The target is a DUF4440 domain-containing protein from Actinomycetes.

Target sequence: MADDGTEAELIALAAAWAEAIVANDAARIAAFVTEDWVLVSESGVSPGHEFLAMVGSAELTHSAMTAVGETRVRVWGDTAVLTARITNTAHYRGRRFDADEWTTDVFVRRDGRWRCAVSHYSRADDRALGPTSSLRGDVAATSAGLLSPERPRRPP

Starting nanobody, numbered sequentially along the chain: QVQLQESGGGLVQAGGSLRLSCTASGRISSIKTMGWFRQAPGKEREFVATVMKLLGMRDYADSVKGRFTISRDNAKNTVYLQMNSLKPEDTAVYYCAATDDDSTRAPEEFDYWGQGTQVTVSS

This is the structural model for those sequences.
Amino acid sequence: MADDGTEAELIALAAAWAEAIVANDAARIAAFVTEDWVLVSESGVSPGHEFLAMVGSAELTHSAMTAVGETRVRVWGDTAVLTARITNTAHYRGRRFDADEWTTDVFVRRDGRWRCAVSHYSRADDRALGPTSSLRGDVAATSAGLLSPERPRRPP
Amino acid sequence: QVQLQESGGGLVQAGGSLRLSCTASGRISSIKTMGWFRQAPGKEREFVATVMKLLGMRDYADSVKGRFTISRDNAKNTVYLQMNSLKPEDTAVYYCAATDDDSTRAPEEFDYWGQGTQVTVSS
């Protein structure tokens, strides 16, 4: 499997990125994204620098960010796409917001480093894949990120 | 000025579903939060759901969480409220609301209001 090492690297990177978000550390988060990073939702395109500014001012905080099930990774040279179902808890100006979303993150490799350029997310619905309903003994991540020993399945 | 027009209200049996729509027009570029409030006869207007332009963050009243879903179509400047598993206590006039500030649940912090659409849920 020619890209097993790259897939494992990207999964570990995504876990470290989630840890930086839950640490609410804007400088750490910035290391995972490009300068022109954008976040896309049904509400439109949000500049990544606005997200970072809100974290830096503590207007926006996250207290939980958890992958549900497997992360799907596709790699084409210096471009990678990660797709995962992510639950998170955020507070904005003290008000709690819970989210359950399918996320797609587009990473580019420059100077030997992968950084996310685009994050796209949409509302997840309640499917058979459920958050942590697997009985295979997946360990809840507490700090090092969620690690799955199985590769994401490709749709046929 | 911003105008909000609701549609989609009506009579539905308990357990049924209904989708409300609210289209914004006018000087809408500054609008950061849109949402829904409701008012039953003799009661105060209460928060139902909001969606923020910021990251698409959504907030729901506990009484509707899991049953109602708010969504936004930016191309049409429209928000929707999908109401599933409706109960007689959901009977109210539903108001679309918008503000050029970030989210709150307090009705007095919303600058623009629609005229309301009646939702009636029968047993």

All structures and outcomes here are computed predictions, not measurements.

## Design 1: Ser103Phe

Ser103, in the binder's CDR3 loop, only grazes target Arg95 and Phe97. Following Ser103Phe, the binder is predicted to bind less tightly. No reliable pose emerges, so crowding by the larger ring is only a guess. The starting design remains the running best.

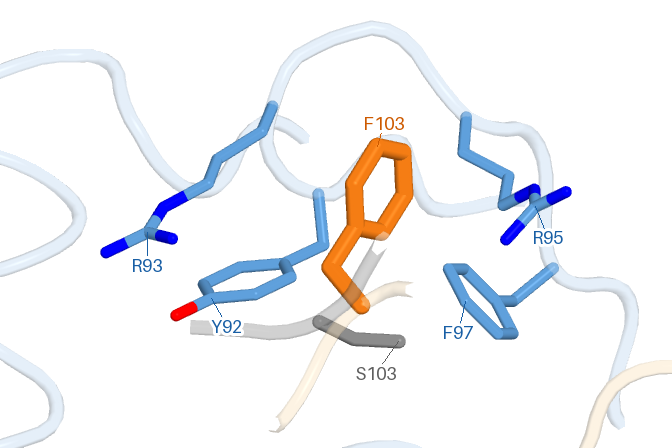
Ser103Phe near target Arg95 and Phe97, with the old side chain gray, the new one orange and target residues blue. Dashes in these pictures mark polar contacts in a single prediction; the text follows the consensus of the predictions, so the two can differ.

## Design 2: Gly56Ser + Met57Arg

In CDR2, Gly56 lightly touches target Ser41 and Ser43, while Met57 rests against target Tyr92 and Phe97. Once both changes are introduced, the nanobody becomes a weaker binder in the model and cannot be placed with confidence. A charge may suit the aromatic patch poorly, but either change could be responsible.

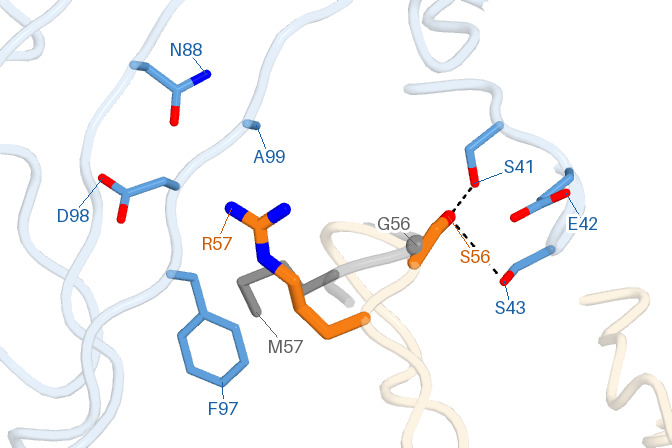
Gly56Ser + Met57Arg, with target Ser41, Glu42, Ser43 and Phe97.

## Design 3: Met57Ala + Asp101Arg

Binder Met57 lies on target Tyr92 and Phe97, and Asp101 in CDR3 forms a salt bridge with target Arg93. When both are replaced, predicted binding drops and the pose is uncertain. Alanine may lose the packing and arginine may repel Arg93, but the two effects cannot be separated.

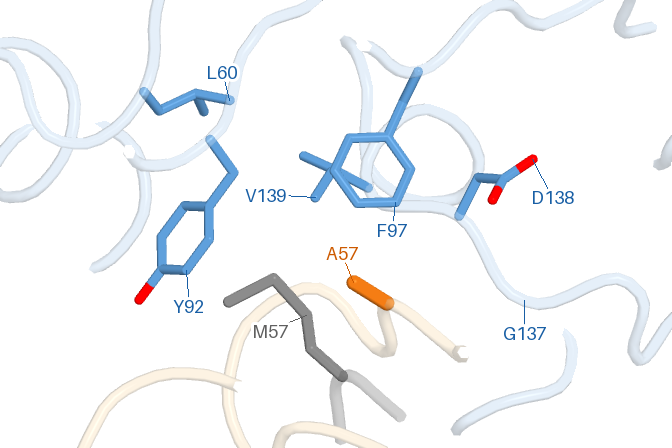
Met57Ala, with target Leu60, Tyr92 and Phe97.

## Design 4: Asp59Thr

Asp59 in CDR2 pairs with target Arg95 and leans on target Phe97. In the Asp59Thr variant, predicted recognition of the target is poorer, with no dependable pose. Neutral threonine cannot keep the salt bridge, which is the likely cost.

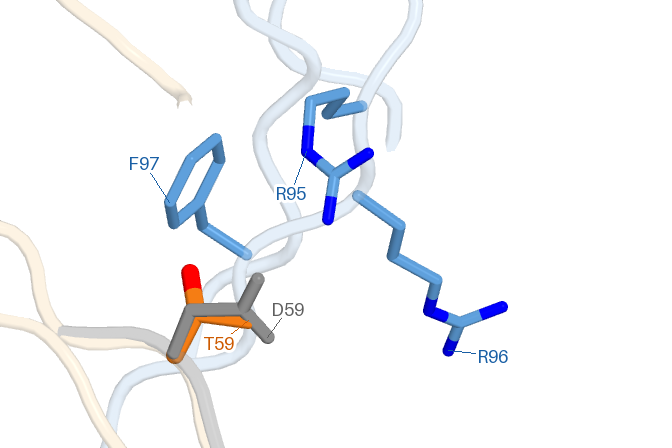
Asp59Thr laid onto the earlier pose, beside target Arg95 and Phe97.

## Design 5: Gly56Leu + Arg105Glu

Binder Gly56 brushes target Ser41 and Ser43, and Arg105 in CDR3 sits near the like charge of target Arg95. With these changes, the binder is expected to grip the target worse. The model settles on no clear complex. Although the charge reversal looks favorable on paper, its effect cannot be told apart from that of leucine.

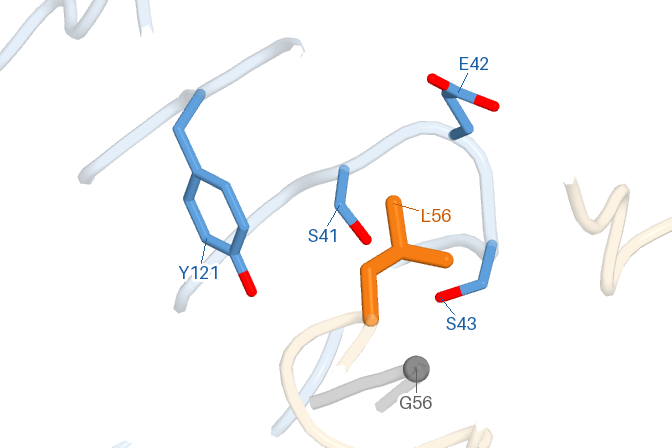
Gly56Leu, with target Ser41, Glu42, Ser43 and Tyr121.

## Design 6: Met34Ser + Asp102Tyr

Met34 in CDR1 makes no steady target contact, while Asp102 in CDR3 touches and hydrogen bonds to target Tyr92. Together, the changes render the binder stickier toward the target in the model, and both enter the running best.

The pose shifts. Tyr102 hydrogen bonds to target Glu50, lies against Glu50 and Met54, and makes backbone hydrogen bonds with target Tyr92 and Arg93. Binder Lys32 gains a salt bridge to Glu50, Leu54 trades target Tyr92 for Phe51, and Met57 reaches target Leu60. Binder Met52 loses its contacts with target Ser43 and Phe97.

Tyrosine plausibly suits the target helix by offering both a ring and a hydroxyl. Ser34 still makes no steady contact, but it may contribute indirectly.

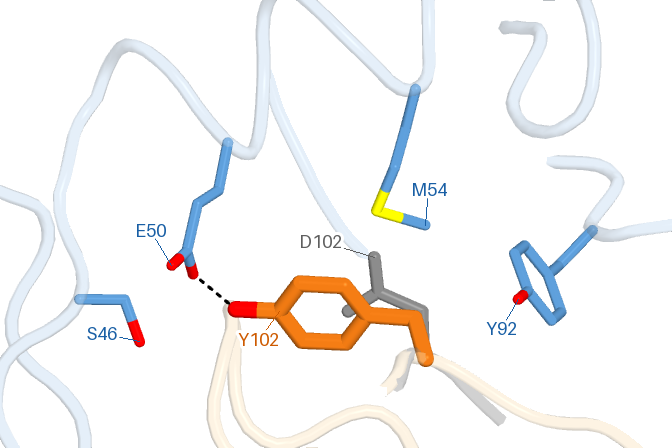
Asp102Tyr, with the old binder laid onto the new pose, near target Glu50, Met54 and Tyr92.

## Design 7: Lys53Met

Lys53 in CDR2 makes a backbone hydrogen bond with target Ser46. Following Lys53Met, the binder is predicted to bind about as tightly as the running best. In a shifted pose, methionine keeps that bond and adds contact with target Ser43 and Gly44. A backbone bond needs no particular side chain, which may explain the tolerance. The change is not carried forward.

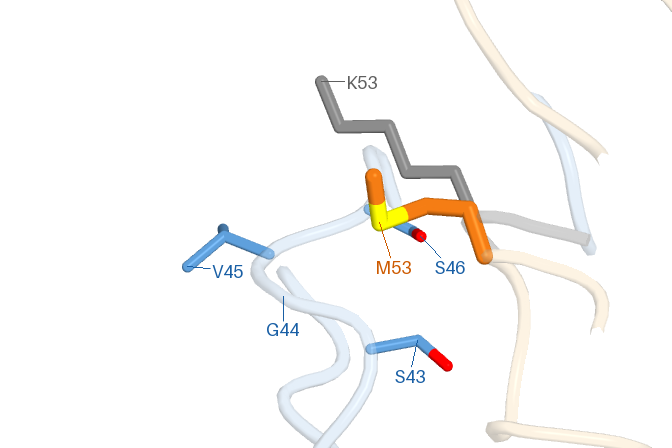
Lys53Met, with target Ser43, Gly44, Val45 and Ser46.

## Design 8: Lys32Gln

Lys32 in CDR1 forms the salt bridge with target Glu50. Once Lys32Gln is introduced, the nanobody becomes a weaker binder by prediction, and its placement is uncertain. Glutamine is polar but uncharged, so the positive charge probably matters. Lys32 stays.

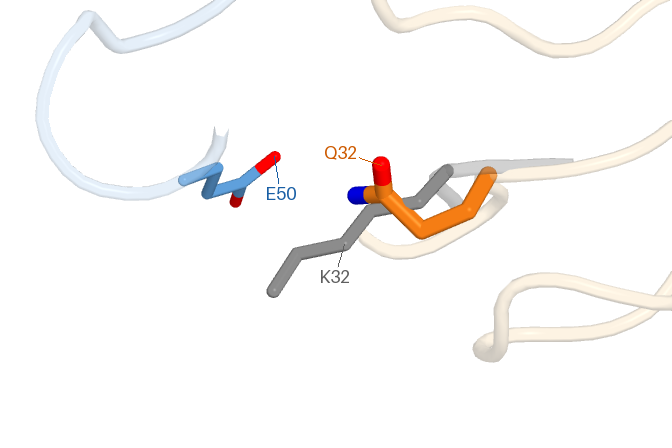
Lys32Gln, with target Glu50.

## Design 9: Gly56His

Binder Gly56 makes only glancing contact with target Ser41 and Ser43. When histidine takes its place, computed binding rises sharply, and this design becomes the running best.

The pose shifts, and His56 makes a backbone hydrogen bond with target Ser41, rests on Glu42 and hydrogen bonds to Ser43. Binder Lys53 and Met57 gain contact with target Ser43 and Phe97, respectively, while binder Arg58 loses its salt bridge to Glu42. The polar ring probably fills space that glycine leaves empty beside this polar loop. Serine and leucine appear here only alongside other changes, so their individual effects remain unknown.

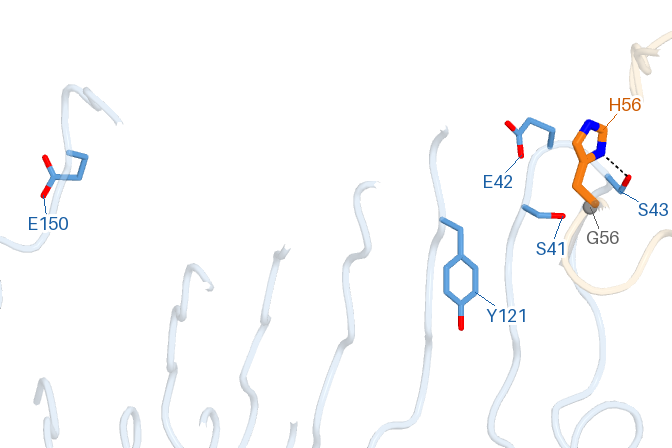
Gly56His, with target Ser41, Glu42, Ser43 and Tyr121.

## Design 10: Tyr102Leu

Binder Tyr102 now hydrogen bonds to target Glu50, touches Met54 and makes a backbone hydrogen bond with Arg93. In the Tyr102Leu variant, modelled recognition is far poorer. The pose shifts and leucine keeps only the Met54 contact, suggesting that hydrophobic packing alone is not enough here.

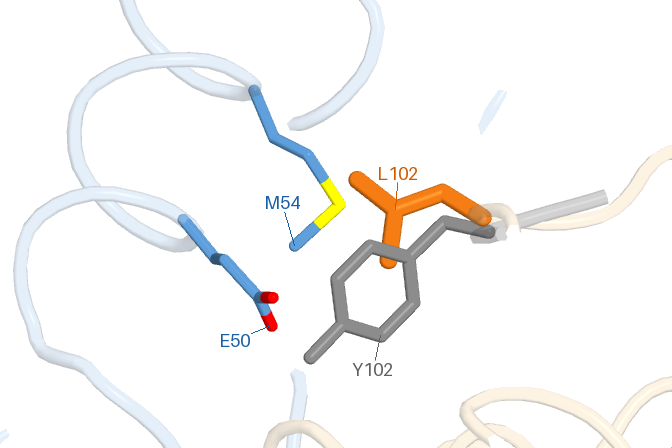
Tyr102Leu, with the old binder laid onto the new pose, near target Glu50 and Met54.

## Design 11: Lys32Ser + Tyr102Phe

Binder Lys32 and Tyr102 both engage target Glu50, through a salt bridge and a hydrogen bond. With both changed, the binder is predicted to grip the target far worse, and no trustworthy pose results. The ring survives, but Glu50 is left without the amine and the hydroxyl. That loss is the likely cause, although the hydroxyl's share is not isolated.

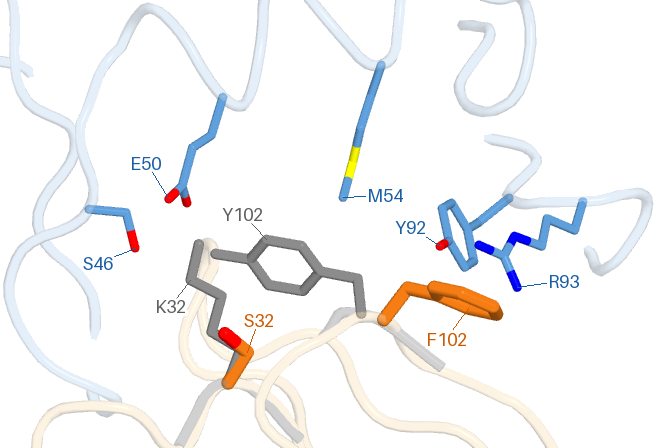
Lys32Ser + Tyr102Phe laid onto the earlier pose, with target Glu50, Met54, Tyr92 and Arg93.

## Design 12: Met57Val

Binder Met57 nestles among target Leu60, Tyr92 and Phe97. Met57Val renders the binder much less sticky in the model, which finds no convincing complex. Short, branched valine probably cannot reach across the patch. A need for a long, flexible, nonpolar side chain would also fit the earlier designs containing arginine and alanine here.

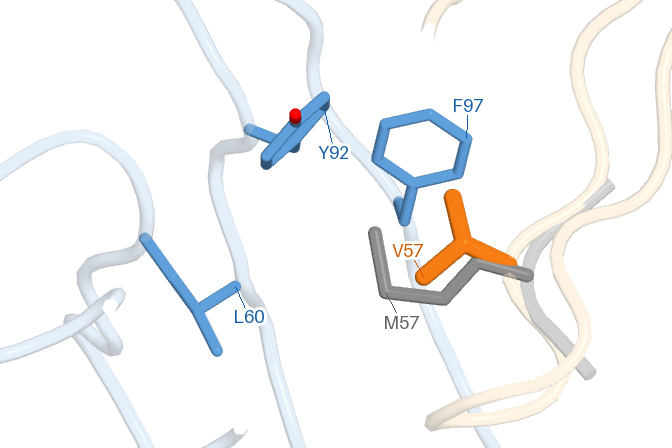
Met57Val laid onto the earlier pose, with target Leu60, Tyr92 and Phe97.

## Design 13: Ser103Tyr

Binder Ser103 now skims target Tyr92 and Arg93. Following Ser103Tyr, the binder is expected to bind less tightly. Tyrosine lies against Tyr92, but neighboring binder Thr104 loses contact with Arg93. Taken with Ser103Phe, this suggests that a large ring here disturbs more than it adds.

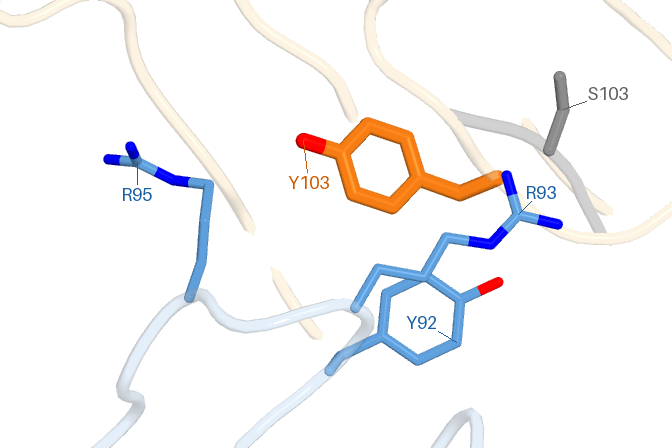
Ser103Tyr, with target Tyr92, Arg93 and Arg95.

## Design 14: Leu54Trp

Leu54 in CDR2 sits against Phe51 and Met54 of the target helix. Once Leu54Trp is introduced, the nanobody becomes a much weaker binder in the prediction. There is no reliable pose to inspect, but tryptophan may be too bulky for the space leucine occupies.

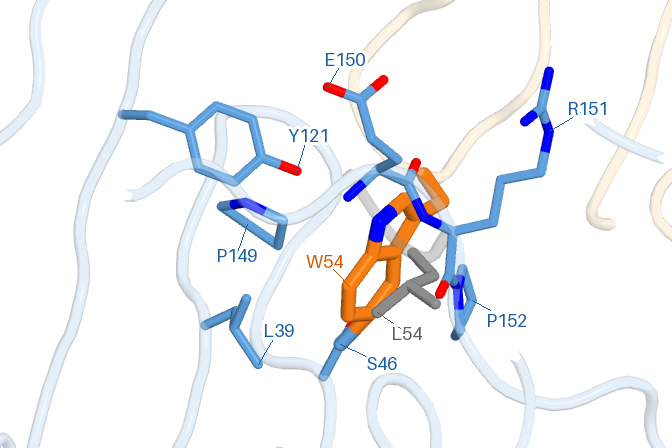
Leu54Trp, with target Leu39, Ser46 and Tyr121.

## Design 15: Arg58Glu

Arg58 in CDR2 lies against target Arg123, bringing positive charges together. When glutamate replaces it, predicted binding rises, and the change is kept.

In a shifted pose, Glu58 forms a salt bridge with Arg123. Contact with target Leu39 passes from binder Leu55 to Leu54, and binder Met57 leaves target Leu60. Turning repulsion into attraction apparently outweighs placing Glu58 near the like charge of target Glu42.

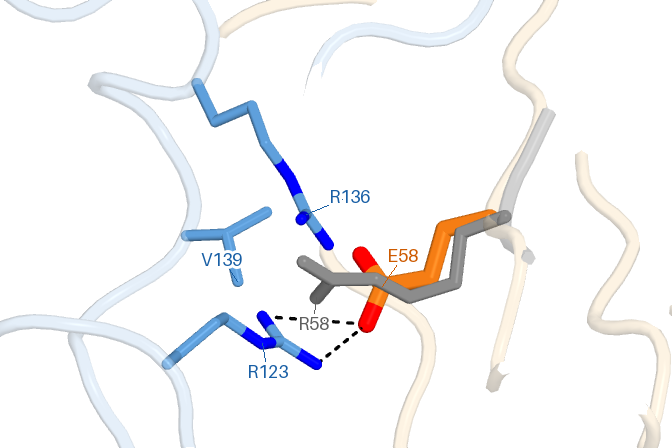
Arg58Glu, with target Arg123, Arg136 and Val139.

## What this target wants from a binder

The best design overall carries Met34Ser + Gly56His + Arg58Glu + Asp102Tyr. It is predicted to bind far better than the starting nanobody, with a confidently modelled interface.

Final sequence: QVQLQESGGGLVQAGGSLRLSCTASGRISSIKTSGWFRQAPGKEREFVATVMKLLHMEDYADSVKGRFTISRDNAKNTVYLQMNSLKPEDTAVYYCAATDDYSTRAPEEFDYWGQGTQVTVSS

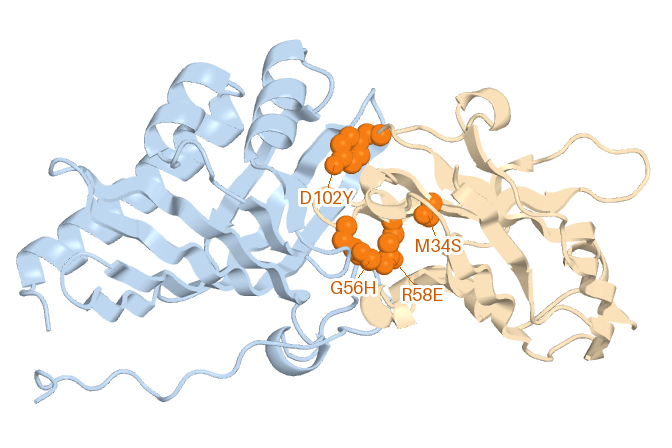
The final complex, with the target pale blue, the binder pale orange and the changed side chains as orange spheres.

The predictions favor a CDR2 that combines nonpolar packing with matched polar groups. Position 54 suits a medium-sized hydrophobic residue against target Leu39, Phe51 and Met54, with binder Leu55 alongside on target Phe51 and Tyr121. Position 57 suits a flexible methionine on target Phe97. Histidine at 56 supplies hydrogen bonds to target Glu42, Ser43 and Arg123, and acidic residues at 58 and 59 pair with target Arg123 and Arg95.

Outside CDR2, the predictions favor lysine at 32 and tyrosine at 102, which together engage target Glu50. They disfavor removing the charge at binder position 32 or 59, putting leucine at 102, shortening the side chain at 57, and adding bulky rings at 54 or 103. Position 53 tolerates either lysine or methionine.